Engineer: A lysine sits among phenylalanines on a helix of our target, a DUF4200 domain-containing protein from Araneus ventricosus. The binder is an antibody Fv, numbered sequentially along each chain.

The target is: MRTAATSARAKYMQYLESERSKEKTERKQLKRKSLEEEIDFLKQKKMFFQTDMHQTNEKANDLANEAEKSKDINLFIQSHELRKTISEKEIKINTLDVKLNEISLELKDI

The starting design is: VH: QVQLVQSGAEVKKPGASVKVSCKAFGYAFTFPRFHWVRQAPGQGLEWVGWISPNGGRANYAQKFQGRVTMTRDTSISTAYMELSRLRSDDTAVYYCARIEGWLIGLQIWGQGTMVTVSS VL: DIQMTQSPSSVSASVGDRVTIACRASESITDDLNWYQQRPGKAPQLLIYAASYLHSGVPSRFSGSGSGTDFTLTINSLQPEDFATYYCQQQFNIIMTFGGGTKLEIK

Analyst: Structures and outcomes alike are computed, not measured, with each effect drawn from comparing modelled interfaces. Each mutant is judged against the template, the best design so far.

Engineer: Take D to Q at position 32 and F to T at position 92, in light-chain CDR-L1 and CDR-L3. The start has no reliable placement on the target, so the old contacts are unknown. Is this mutant a stronger binder?

Analyst: No, it is predicted to be weaker. Its placement is also uncertain, so contacts cannot explain the loss.

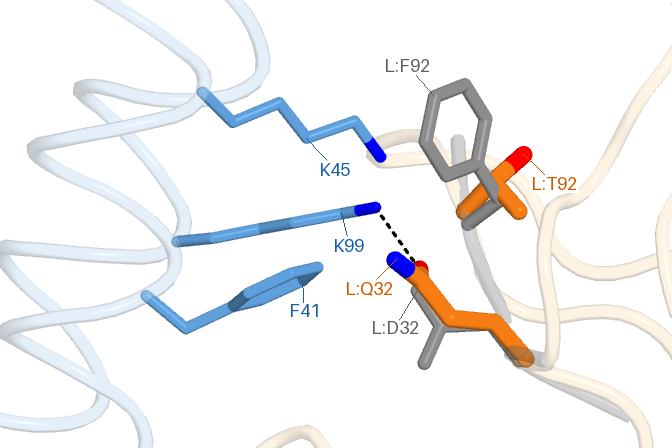
Light-chain F to T at position 92 and D to Q at position 32, with the old binder overlaid on the new pose, old side chains gray, new ones orange, and target F41, K45 and K99 blue. Each close-up shows one of several predicted models, with close polar atoms joined by dashes; the text follows the consensus of the predictions, so the two can differ.

Engineer: At the same light-chain sites, assess whether D to R at position 32 with F to M at position 92 damages binding.

Analyst: It does; predicted binding suffers, again without a dependable structure. Both mutants remove light-chain F92, but also alter position 32, so neither change can be blamed alone.

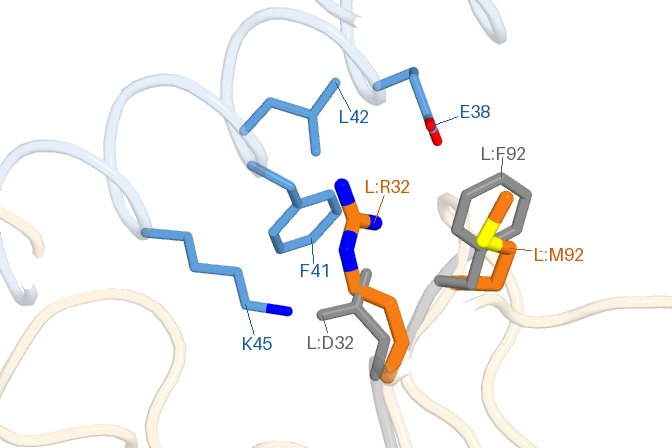
Light-chain D to R at position 32 and F to M at position 92 near target E38, F41, L42 and K45, with the old binder overlaid on the new pose.

Engineer: Next is L to I at position 103 in heavy-chain CDR-H3, with I to Y at position 94 in light-chain CDR-L3, their old contacts equally unknown. Stronger or weaker?

Analyst: Weaker, by prediction. No trustworthy arrangement emerges to say why, and the start remains the template.

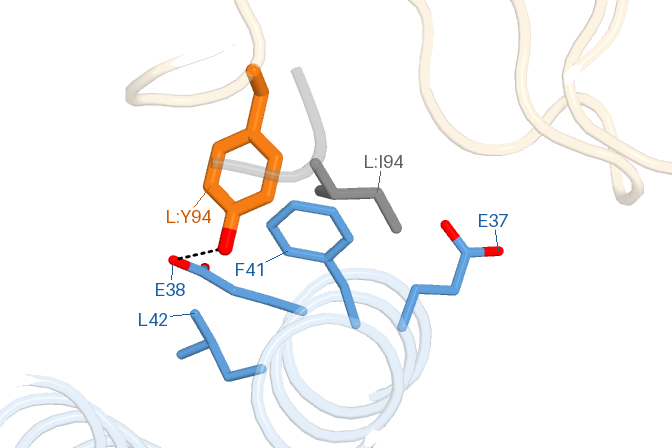
Light-chain I to Y at position 94, with target E37, E38, F41 and L42.

Engineer: On that unplaced template, how would you describe the impact of light-chain D to Q at position 32 with I to K at position 95, in CDR-L3?

Analyst: Positive, most likely, and the modelled complex now takes a definite shape. Light-chain Q32 lies against target K45 and hydrogen-bonds to it, while light-chain K95 only grazes target S34. Lysine may suit that polar edge better than isoleucine, but neither change appears alone. Both enter the template.

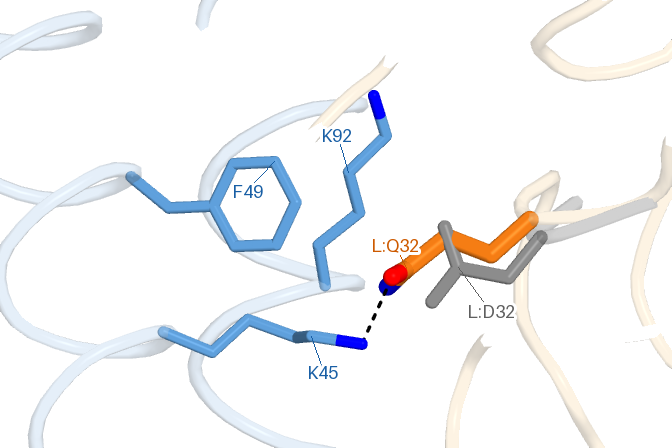
Light-chain D to Q at position 32, with target K45, F49 and K92.

Engineer: Heavy-chain L103 rests on target F48 and F49, and light-chain N93, in CDR-L3, on target E38. Would L to I at position 103 with N to T at position 93 be a step backward?

Analyst: No, a predicted step forward, and both are kept. Heavy-chain I103 retains only target F48, while light-chain T93 brushes target E38, F41, K45 and K99. These contacts don't readily explain the gain.

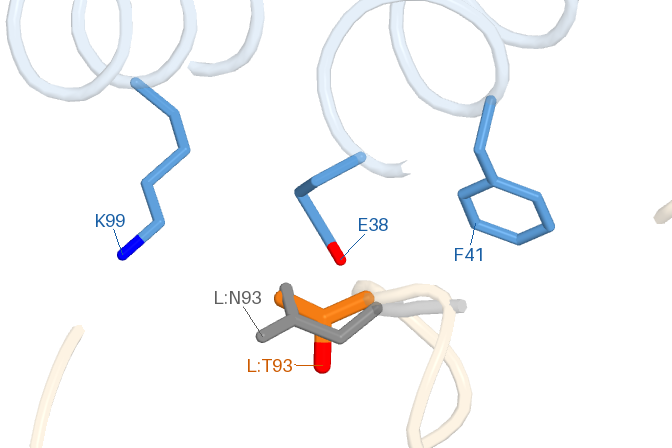
Light-chain N to T at position 93, with target E38, F41 and K99.

Engineer: Light-chain F92 nestles against target T95, L96 and K99, and makes a backbone hydrogen bond to target K45. How does F to A at position 92 affect the thermodynamic favourability of binding?

Analyst: It goes down sharply in the prediction, and the binder loses its defined placement. Alanine could still offer the backbone bond, so the likely loss is the fit of the large nonpolar ring against the target helix.

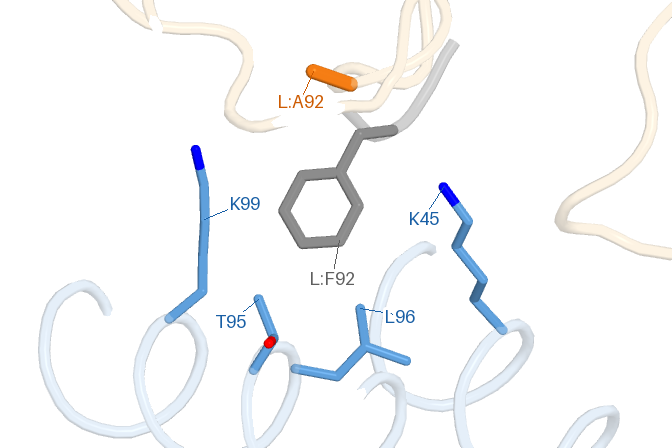
Light-chain F to A at position 92, with target K45, T95, L96 and K99.

Engineer: Consider light-chain F to Y at position 92 with I to A at position 94. F92 has those same contacts, while I94 leans on target E37, E38 and F41, with a backbone hydrogen bond to E38. Is this mutant stronger than the template?

Analyst: No, it is computed to be far weaker, with no settled position. Tyrosine adds a hydroxyl to a packed ring and alanine removes hydrophobic bulk; either could be responsible.

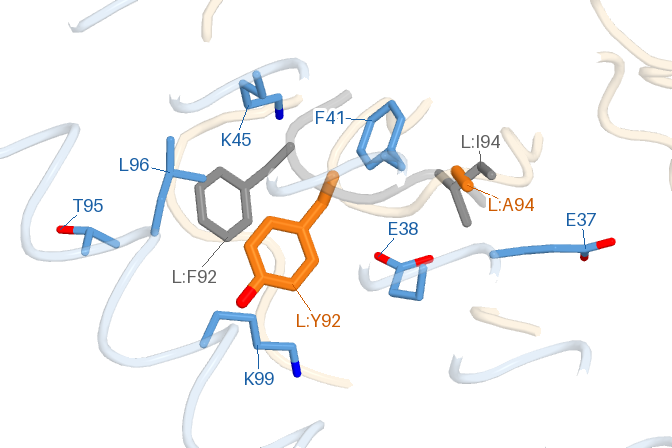
Light-chain F to Y at position 92 and I to A at position 94, with target E37, E38, F41, K45, T95, L96 and K99.

Engineer: Heavy-chain F31, in CDR-H1, has no consistent contact with the target. Does F to D at position 31 damage binding?

Analyst: It doesn't; predicted binding improves, and this becomes the template. The aspartate makes no lasting contact either, but heavy-chain R57 gains a salt bridge to target D40, and light-chain T93 settles onto target E38. The effect seems indirect, perhaps through loop shape or overall charge.

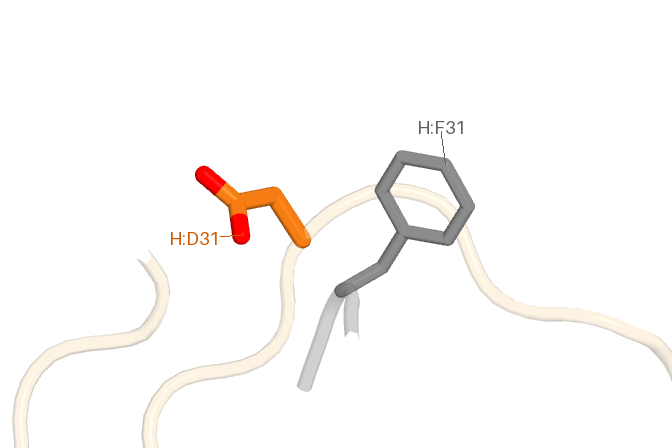
Heavy-chain F to D at position 31, with no target residue near enough to draw.

Engineer: In CDR-L3, light-chain Q91 makes a backbone hydrogen bond to target K45, and light-chain T93 meets target E38. Pick the word for Q to L at position 91 with T to R at position 93: stronger or weaker?

Analyst: Weaker, by a wide predicted margin, and the complex is no longer well defined. Leucine may disturb the loop that presents the backbone, or arginine may be crowded near the target's lysines. This pair cannot separate those ideas.

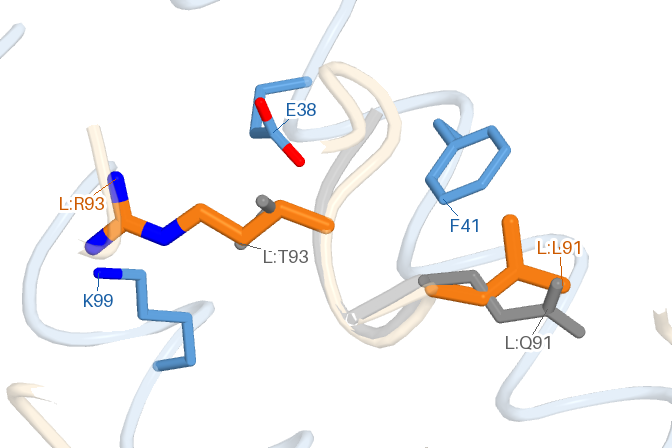
Light-chain T to R at position 93 and Q to L at position 91, overlaid on the earlier pose beside target E38, F41 and K99.

Engineer: What is the impact of light-chain S to R at position 28 with Q to H at position 91? The serine, in CDR-L1, just skims target T95, and the glutamine has its backbone bond to target K45.

Analyst: Strongly negative, most likely, with no credible placement predicted. Both mutants replacing light-chain Q91 fare badly, suggesting that its side chain supports the loop, but each carries another change. Here arginine also brings positive charge toward a lysine-rich surface.

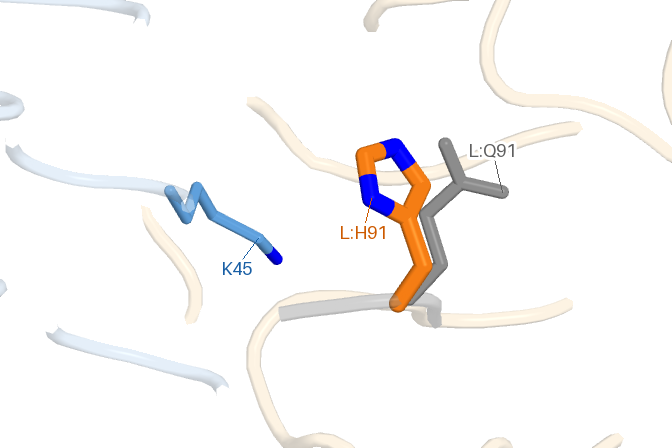
Light-chain Q to H at position 91, overlaid on the earlier pose beside target K45.

Engineer: Light-chain T93 and I94 both press on target E38, with I94 also making its backbone bond there and reaching target F41. Would T to S at position 93 with I to L at position 94 be a step backward?

Analyst: Yes, predicted binding worsens greatly, and the placement becomes unreliable. The changes look mild, but each removes branching next to the backbone, which may shape this loop and its fit. Their separate shares are unknown.

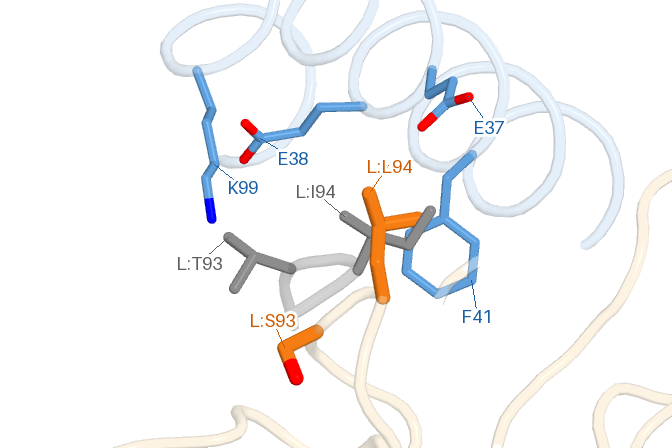
Light-chain I to L at position 94 and T to S at position 93, with target E37, E38, F41 and K99.

Engineer: Now take light-chain F to Y at position 92 alone, where the ring meets target T95, L96 and K99. What happens to the favourability of binding?

Analyst: The computed favourability drops steeply, leaving no clear binding arrangement. One added hydroxyl is enough, presumably because it lacks room or is buried without a partner. The earlier pairing with alanine at light-chain position 94 therefore says little about that alanine.

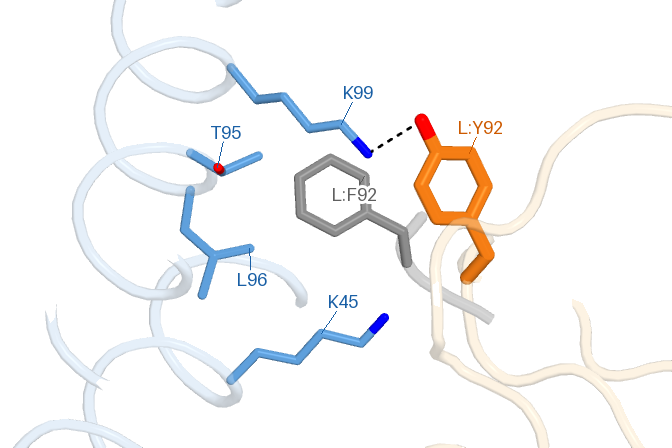
Light-chain F to Y at position 92, with target K45, T95, L96 and K99.

Engineer: Light-chain T30, in CDR-L1, sits against target K92 and T95. Does T to E at position 30 make a stronger binder?

Analyst: No, a far weaker one in the prediction, with its position unresolved. An acid near a lysine sounds attractive, but this spot probably needs a compact side chain, and glutamate may be too long.

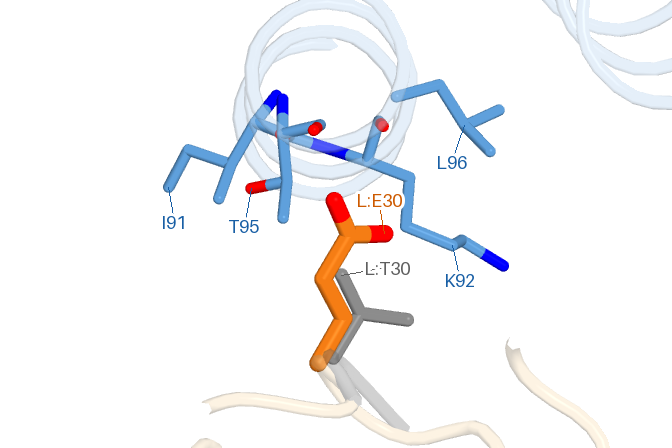
Light-chain T to E at position 30, overlaid on the earlier pose beside target I91, K92, T95 and L96.

Engineer: Light-chain K95 has only glancing contact with target S34 and E38. Assess whether K to H at position 95 damages binding.

Analyst: It doesn't; modelled binding is about stable. Histidine lightly touches target E38, and light-chain T93 loses its packing there. This peripheral position seems not to need a full positive charge. The template keeps lysine.

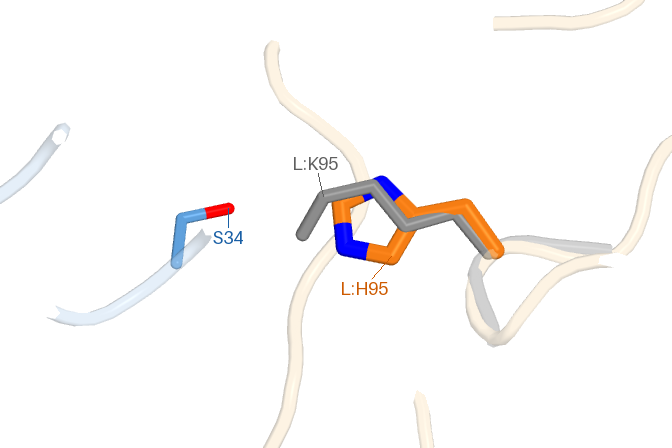
Light-chain K to H at position 95, with target S34.

Engineer: In CDR-L1, light-chain E27 forms a salt bridge with target K99 but lies near the like-charged target E102. Light-chain Q32 hydrogen-bonds to target K45 and rests on it and target F49. With E to W at position 27 and Q to D at position 32, is binding stronger or weaker?

Analyst: Stronger, as predicted, and both are kept. Light-chain W27 spreads over target T95, V98 and K99, while light-chain D32, the starting residue restored, forms salt bridges with target K45 and K92. Heavy-chain W102 and I103 gain packing on target F49, and light-chain T30 gains a hydrogen bond to target K92.

Tryptophan plausibly trades mixed electrostatics for broad contact, and aspartate suits the paired lysines, though neither is isolated. The earlier gain with light-chain Q32 may thus owe more to the accompanying change at position 95.

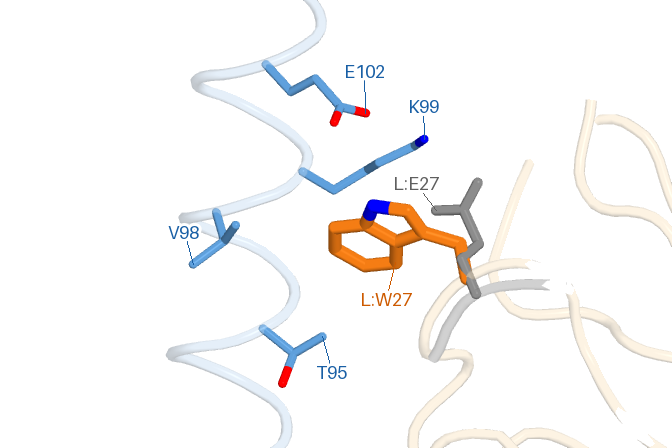
Light-chain E to W at position 27, with target T95, V98, K99 and E102.

Engineer: Which design is best overall?

Analyst: That last mutant, which has a confidently modelled interface and is predicted to bind far better than the start. It carries heavy-chain D31 and I103 and light-chain W27, T93 and K95.

Its sequence is: VH: QVQLVQSGAEVKKPGASVKVSCKAFGYAFTDPRFHWVRQAPGQGLEWVGWISPNGGRANYAQKFQGRVTMTRDTSISTAYMELSRLRSDDTAVYYCARIEGWIIGLQIWGQGTMVTVSS VL: DIQMTQSPSSVSASVGDRVTIACRASWSITDDLNWYQQRPGKAPQLLIYAASYLHSGVPSRFSGSGSGTDFTLTINSLQPEDFATYYCQQQFTIKMTFGGGTKLEIK

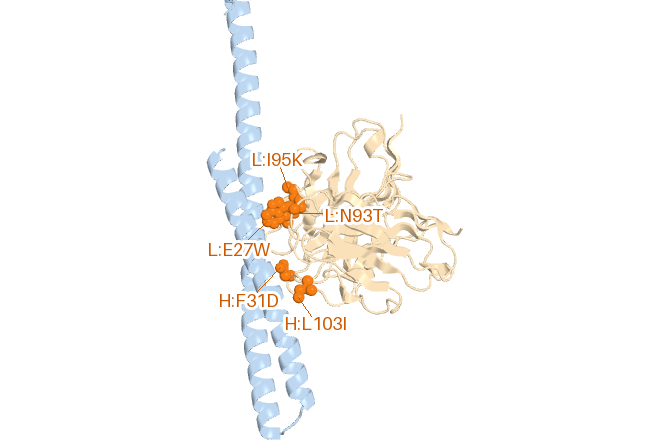
The whole final complex, with the target pale blue, the binder pale orange, and side chains that differ from the start as orange spheres.

Engineer: What does this target want from a binder?

Analyst: The predictions favour surrounding target K45 with an acid at light-chain position 32, backbone hydrogen bonds from light-chain Q91 and F92, and the ring of heavy-chain W102. Hydrophobic heavy-chain W102 and I103 and light-chain I94 cover the neighbouring target phenylalanines.

Along target K92 to K99, they favour light-chain phenylalanine at 92, compact threonine at 30, a broad aromatic at 27, and aspartates at 31 and 32. The target's acidic E37, E38 and D40 are met by heavy-chain N59, the branched light-chain T93 and I94, and heavy-chain R57.

They argue most directly against shrinking or hydroxylating light-chain F92 and against glutamate at light-chain position 30. Less certainly, since those changes come in pairs, they also discourage replacing light-chain Q91, T93 or I94.